Substitutions in a minibinder against an HTH gntR-type domain-containing protein from Actinomycetes

Target sequence: MDIDIDPDSSTAPFDQLRLQIIEQVRSGQLIAGTKIPTVRALAVEVGLAPNTVAKAYRELGEQGVIETRGKQGTFIASGGDPIRAGAEKAATGYVHELRKLGVSDEEILGFVQSALRGAE

Starting binder: SILESRRERAIRALEEIGREAERDPPGVEERILEVVERSKRRVREAESTAEVVAVVQGADDAVMEIRAAQ

Co-folded model of the target and the binder:
């Protein structure tokens, strides 16, 4: 999870954190079912007070972006954006089919990169 | 340095775990304080910011396991 808090921004650090997680979920950088760090570990990583991170996590939970699985931790929620759900299904299917053909993980990534260049 | 700044934040976070443990039963508190001191040594020895953060994550997980065993 790539978070970059700008202390000079007019946007409060709490909002920067929340909006960056939302953007990474919407863009597919953070896919559903991904376990995210504890509040304490993330606070150390990004340089925010634990209460600030906890507030961001609470609001993300209320928005359906993340969900708590009890003592297993906190995860990116599977509900919400139908485009993202469809994209995740397509990606999983693609990897599954190519592995059945014996394609290496490196080649799997390479085919995606080639398709992206060609689809411009 | 970024690494020293991350170490300093991690040490403070681990010390907060120790302070929170004061509310636990004495045997549980003692086990948590051992995790905290072990983790602080690992933070000081860490050679990357990723390693520092991983130590803090591991401390949280260990404390959770200790409390769950009650």
């Amino acid at each position: 999870m790539d978070i970059d808090i700008d202390p000079d921004s007019s946007t409060a650090p709490f909002d920067q954190l929340r909006l960056q997680i939302i953007e990474q979920v919407r863009s597919g950088q953070l896919i559903a079912g991904t376990k995210i760090p504890t509040v304490r570990a993330l606070a150390v990583e990004v340089g925010l007070a634990p209460n600030t991170v906890a507030k961001a996590y609470r609001e993300l939970g209320e928005q359906g972006v993340i969900e708590t699985r009890g003592k297993q931790g906190t995860f990116i929620a599977s509900g919400g954006d139908p485009i993202r759900a469809g994209a995740e299904k397509a990606a999983t299917g693609y990897v599954h089919e190519l592995r059945k053909l014996g394609v290496s993980d490196e080649e799997i990534l390479g085919f995606v990169q080639s398709a992206l260049r060609g689809a411009e | 340095s970024i690494l020293e700044s991350r170490r300093e934040r991690a040490i403070r976070a681990l010390e907060e775990i120790g302070r929170e443990a004061e509310r636990d039963p004495p045997g549980v508190e003692e086990r948590i304080l051992e995790v905290v001191e072990r983790s602080k040594r690992r933070v000081r020895e860490a050679e990357s910011t990723a390693e520092v953060v991983a130590v803090v994550q591991g401390a949280d997980d260990a404390v959770m396991e200790i409390r769950a065993a009650q």

All structures and binding outcomes here were computed, and none was checked by experiment.

Candidate 1. p.Asp60Ala was likely a large setback. In binder helix 3, Asp60 had lain against target Thr38 and Arg40, hydrogen-bonding to the first and forming a salt bridge with the second. Alanine can make neither bond, which probably explains why the variant could not be placed reliably on the target.

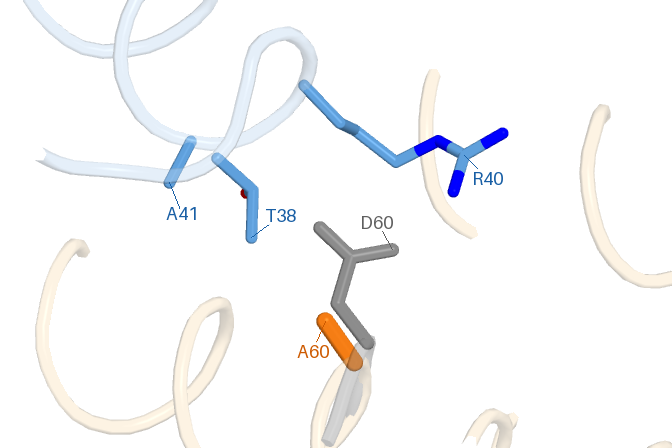
Binder p.Asp60Ala overlaid on the earlier pose near Thr38, Arg40 and Ala41, with the old side chain gray, the new one orange and target residues blue. Here and below, any dashes link polar atoms that lie close in one sampled model; the text follows the consensus of the predictions, so the two can differ.

Candidate 2. The variant with p.Glu20Tyr and p.Gln57Asn was predicted to bind far less tightly than the reference, still the starting binder. Glu20, in helix 1, had formed a salt bridge with target Arg40, while Gln57, in helix 3, had hydrogen-bonded to the target's Thr38 backbone and touched Ala41. No dependable pose emerged. Lost charge, shorter reach or both could have been responsible.

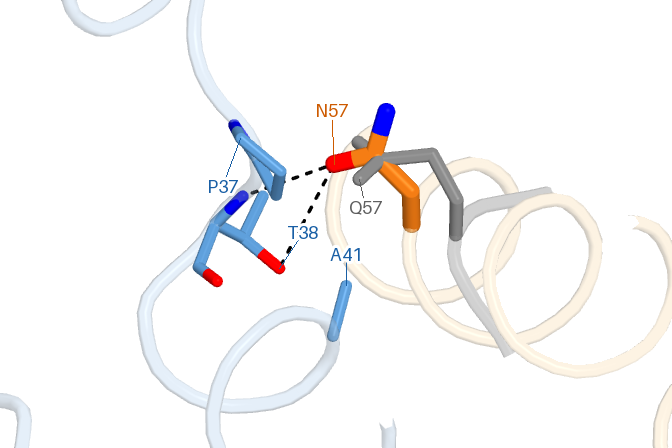
Binder p.Gln57Asn near target Pro37, Thr38 and Ala41.

Candidate 3. p.Ile17Gln with p.Val56Tyr made the binder's modelled binding much worse. Ile17 had rested against target Arg40, and Val56 against Arg40, Ala41 and Val44. The variant's placement was uncertain. A polar glutamine may have weakened this snug nonpolar contact, or a bulky tyrosine may have crowded it.

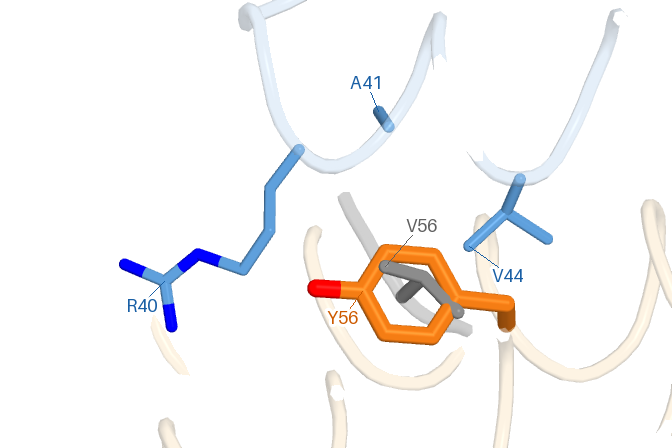
Binder p.Val56Tyr near target Arg40, Ala41 and Val44.

Candidate 4. Relative to the reference, p.Arg9Gln seemed to favor complex formation in the prediction. In helix 1, Arg9 had hydrogen-bonded to the target's Val44 backbone and touched Gly47. Gln9 instead bonded to the backbone of Ala43 and Leu48 and leaned on Val44. Binder Ala10 also gained contact with Val44, while Arg6 lost target Glu45 and Ala13 lost target Arg40. The shorter, neutral side chain apparently fitted the end of this target helix better. This became the reference.

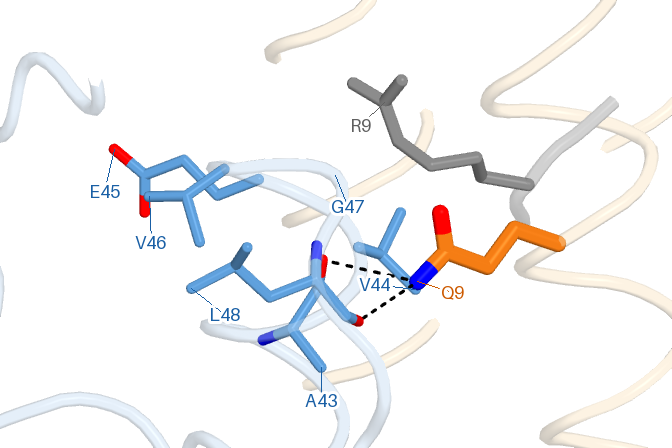
Binder p.Arg9Gln near target Ala43, Val44, Gly47 and Leu48.

Candidate 5. With p.Ala50Ser, predicted binding held steady. Neither residue at this helix 3 position kept up contact with the target, so the added hydroxyl presumably had no partner there. It was not retained.

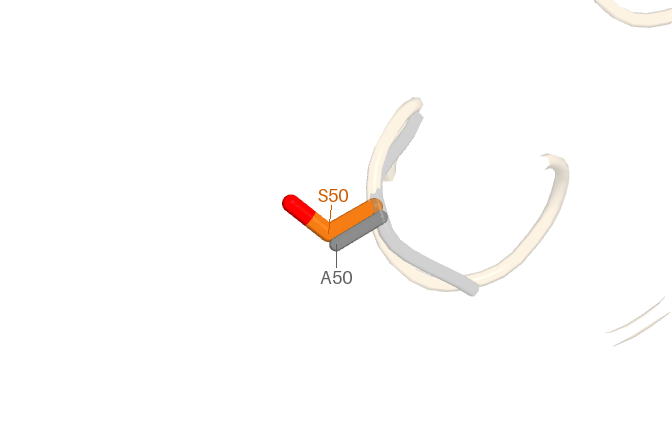
Binder p.Ala50Ser, with no target residue near enough to draw.

Candidate 6. The computed verdict on p.Glu20Tyr alone was detrimental. Glu20's salt bridge to target Arg40 vanished, and tyrosine found no lasting contact in its place, suggesting that the charge mattered. The loss was milder than in candidate 2, hinting that p.Gln57Asn had also cost something, although the references differed.

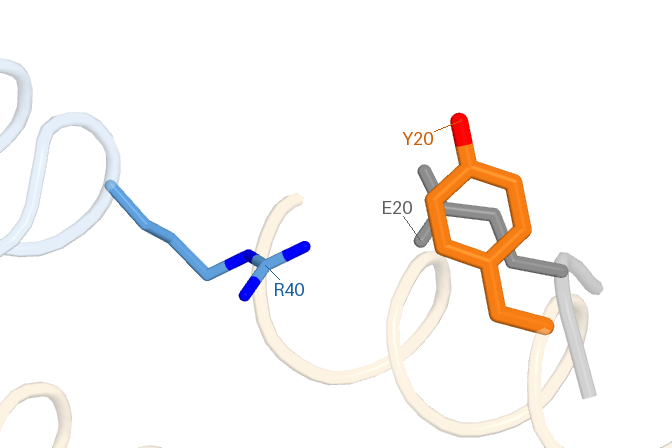
Binder p.Glu20Tyr near target Arg40.

Candidate 7. Together, p.Glu16Tyr, p.Glu20Asp and p.Val52Met were likely a large setback. Glu16 had grazed target Arg40, Glu20 had formed its salt bridge, and Val52 had grazed target Val44. None of the replacements stayed in contact, and binder Gln9 lost its bond to Ala43 and its contact with Val44. Aspartate kept the charge but was perhaps too short to reach Arg40, though its share of the loss was not isolated.

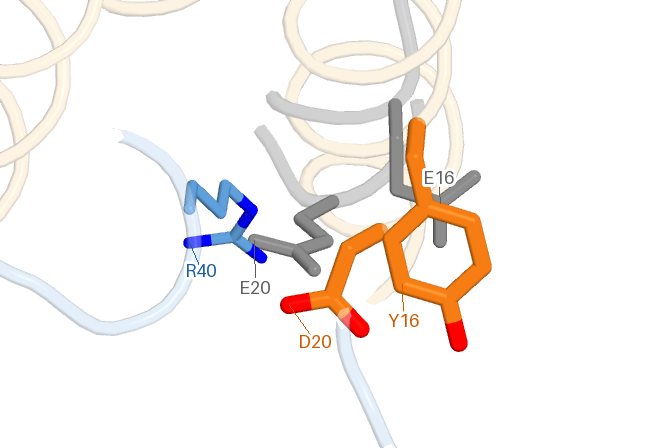
Binder p.Glu16Tyr and p.Glu20Asp near target Arg40.

Candidate 8. The variant with p.Gln57Asn, p.Asp60Tyr and p.Asp61Tyr was expected to bind far less tightly than the reference. On helix 3, Gln57 had engaged target Pro37, Ala41 and the Thr38 backbone, Asp60 had held Thr38 and Arg40, and Asp61 had formed a salt bridge with Lys35. The prediction gave no trustworthy arrangement. Replacing two acids that faced positive charges with bulky rings was a plausible cause, as was shortening residue 57.

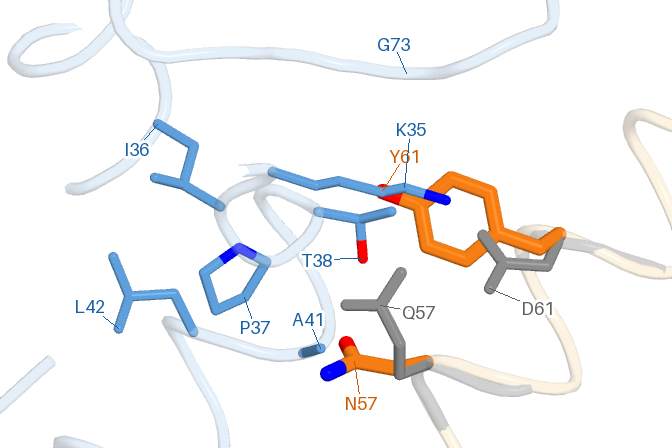
Binder p.Gln57Asn and p.Asp61Tyr overlaid on the earlier pose near target Lys35, Pro37, Thr38 and Ala41.

Candidate 9. p.Gln9Ala with p.Asp60Glu made predicted binding much worse. Ala9 could not form Gln9's hydrogen bonds to target Ala43 and Leu48, and only brushed Val44. Glu60 kept the same contacts as Asp60 with target Thr38 and Arg40. The visible loss was at position 9, but this pair could not clear the glutamate of blame.

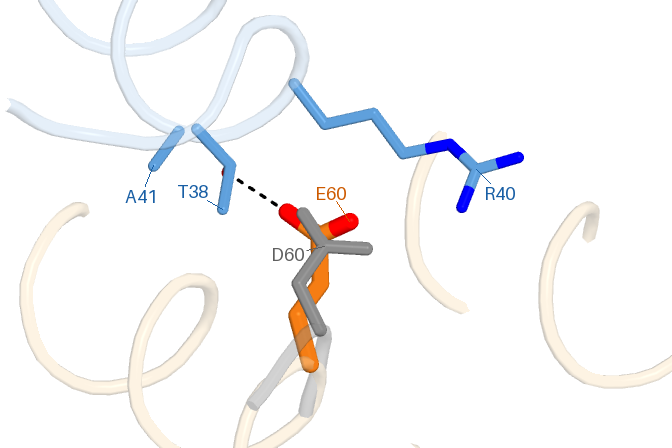
Binder p.Asp60Glu near target Thr38, Arg40 and Ala41.

Candidate 10. Relative to the reference, p.Gln9Met, p.Thr49Ile and p.Val52Ala seemed to favor the modelled complex. Met9 gave up the backbone hydrogen bonds and lay against target Val44 and Gly47. In helix 3, Ile49 lightly met target Glu45, where threonine had made no regular contact, and Ala52 lost valine's faint contact with Val44. Binder Arg6 gained target Gly47, and Ala13 regained Arg40. Nonpolar contact may have outweighed the lost bonds, but no single substitution could be credited. All three entered the reference.

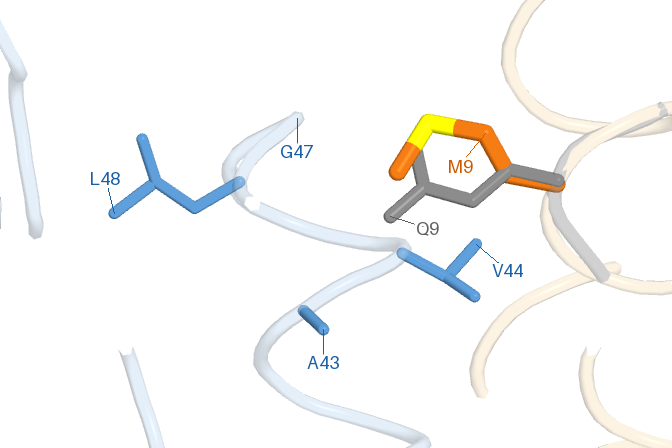
Binder p.Gln9Met near target Ala43, Val44, Gly47 and Leu48, with the old binder overlaid on the new pose.

Candidate 11. With p.Asp60Glu alone, predicted binding deteriorated. Glutamate retained the hydrogen bond to target Thr38, the salt bridge to Arg40 and the close contact with both, so the contacts did not explain the decline. The extra methylene may have made the same bonds harder to hold.

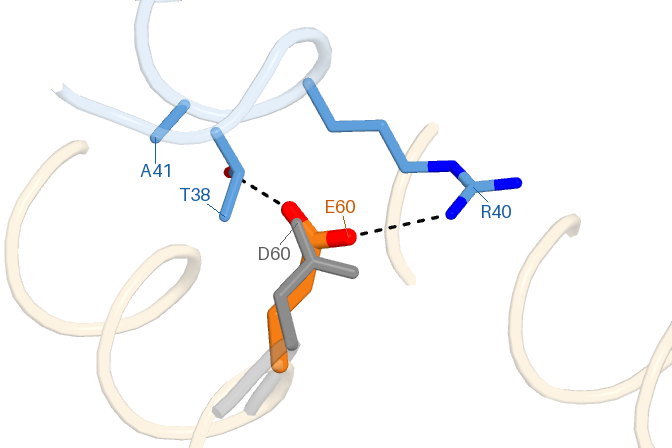
Binder p.Asp60Glu beside target Thr38, Arg40 and Ala41.

Candidate 12. The computed effect of p.Val55Ile was inconsequential. Neither side chain at this helix 3 position consistently reached the target, so the extra carbon apparently added nothing to the interface. Val55 stayed.

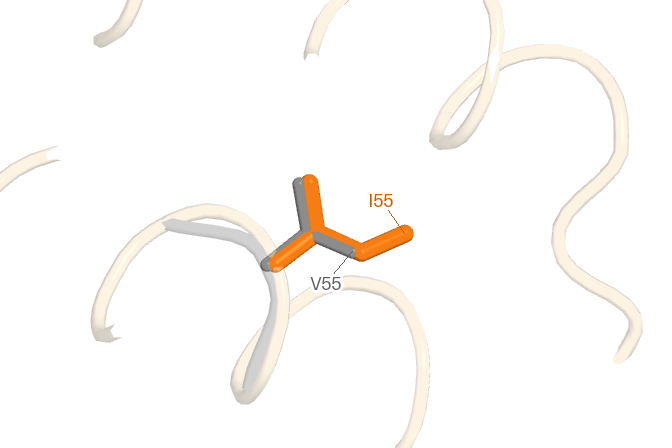
Binder p.Val55Ile, with no target residue within drawing range.

Candidate 13. p.Arg6Glu with p.Glu20Asn was likely a large setback. Arg6, in helix 1, had hydrogen-bonded to the target's Val44 backbone and lain against Val44 and Gly47, while Glu20 had paired with target Arg40. The variant had no reliable docking position. Glutamate cannot donate that hydrogen bond and might be repelled by nearby target Glu45, and asparagine cannot form a salt bridge. Either change could have mattered.

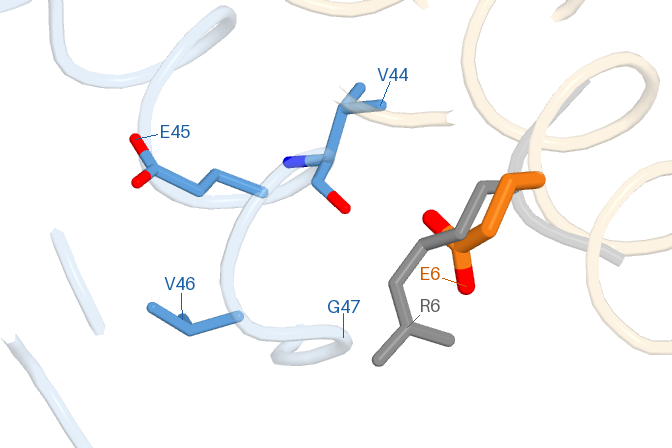
Binder p.Arg6Glu overlaid on the earlier pose near target Val44, Glu45 and Gly47.

Candidate 14. The variant with p.Met9Lys and p.Met64Lys was predicted to bind less tightly than the reference. Lys9 touched target Val44 and Gly47 just as methionine had. In helix 3, residue 64 went from skimming target Thr38 and Lys71 to skimming Lys71 and Gly73. These small shifts explained little. Positive charge may have been unwelcome beside nonpolar Val44, beside Lys71, or at both sites.

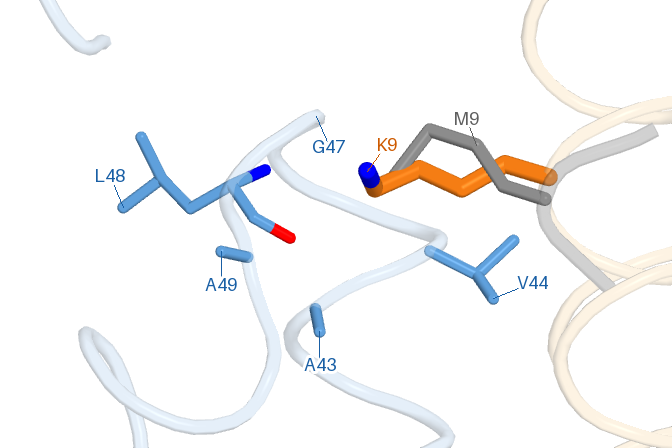
Binder p.Met9Lys near target Ala43, Val44, Gly47 and Leu48.

Candidate 15. p.Arg6Ala, p.Ile17Val and p.Glu20Pro made modelled binding much worse. Ala6 lost arginine's hydrogen bond and its contact with target Gly47, keeping only a slight touch on Val44. Val17 still met target Arg40, but Pro20 lost the salt bridge and may also have distorted helix 1. The combination removed polar anchors at both ends of that helix's binding face.

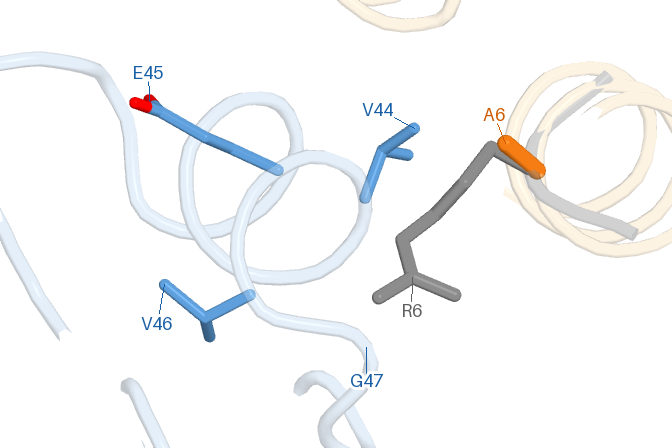
Binder p.Arg6Ala near target Val44, Glu45 and Gly47.

Candidate 16. Relative to the reference, p.Ala13Leu with p.Val53Ala seemed to favor complex formation in the model. Leu13, in helix 1, kept alanine's contact with target Arg40 and also reached Pro50. Ala53, in helix 3, stayed against target Val44 and Glu45 but lost Ala41. Binder Met9 traded target Gly47 for Ala43, and Ile49 settled against Glu45. Enlarging one side chain while trimming the other may have seated the helices better, though neither change was tested alone. Both entered the reference.

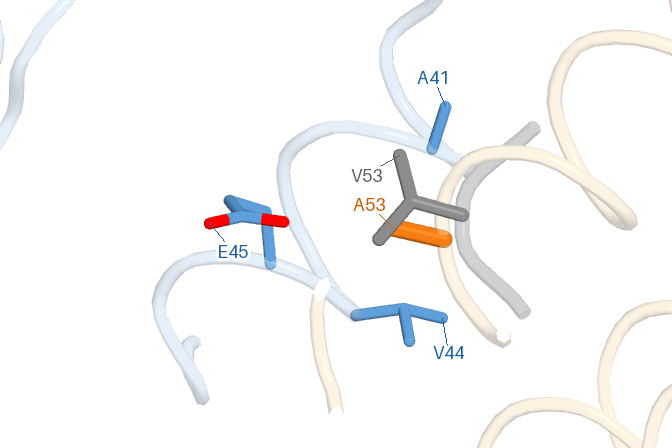
Binder p.Val53Ala near target Ala41, Val44 and Glu45.

Candidate 17. With p.Ile17Glu, p.Glu20Leu and p.Asp60Gln, predicted binding deteriorated sharply. Glu17 exchanged nonpolar contact with target Arg40 for a salt bridge, and binder Glu16 gained one too. Leu20 and Gln60 both lost theirs, although Leu20 still grazed Arg40 and Gln60 kept its other contacts, including the hydrogen bond to target Thr38. New contacts from binder Met9 to Pro50 and Gln57 to Pro37 did not compensate. The placement of the acids around Arg40 apparently mattered more than their mere presence.

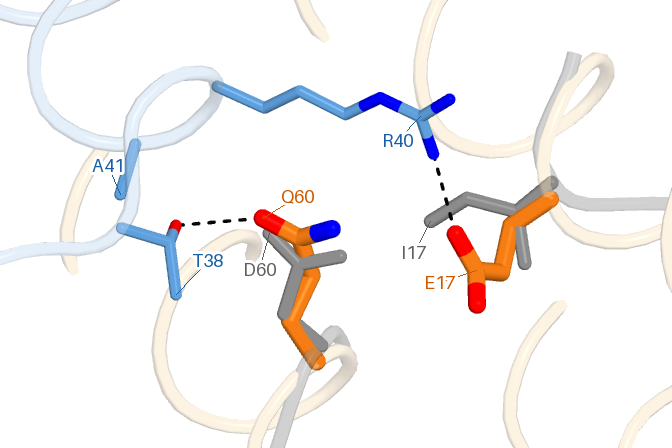
Binder p.Asp60Gln and p.Ile17Glu near target Thr38, Arg40 and Ala41.

Candidate 16 was the best design overall, with a confidently modelled interface and far better predicted binding than the start. Its net changes were p.Arg9Met, p.Ala13Leu, p.Thr49Ile, p.Val52Ala and p.Val53Ala.

Final binder: SILESRREMAIRLLEEIGREAERDPPGVEERILEVVERSKRRVREAESIAEAAAVVQGADDAVMEIRAAQ

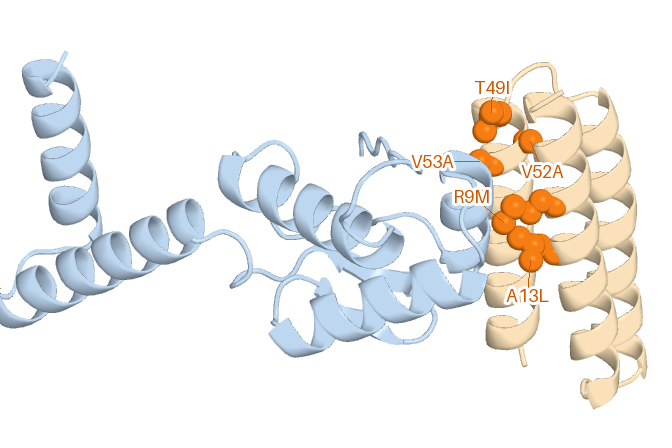
The final complex, with the target pale blue, the binder pale orange and side chains that differ from the start as orange spheres.

The predictions favored a binder that met target Arg40 with two acids, Glu20 and Asp60, the latter also bonding to Thr38. Single substitutions supported both, and even glutamate was a poorer fit at 60. Binder Leu13, Ile17 and Val56 supplied nonpolar contact around the same arginine.

Around target Val44 and Glu45, the favored binder surface was largely nonpolar: Met9, Ala10, Ile49 and a small Ala53. Neutral glutamine also outperformed arginine at position 9. The remaining polar anchors were binder Arg6 on the backbone of Val44 and Glu45, Gln57 on the Thr38 backbone, and Asp61 paired with Lys35, although these were only altered in combinations.

The predictions argued against removing or relocating the acids at 20 and 60. Less certainly, they disfavored alanine or positive charge at 9, alanine or an acid at 6, an aromatic ring at 56 and a shorter side chain at 57. Conservative changes at 50 and 55, away from the target, offered no predicted gain.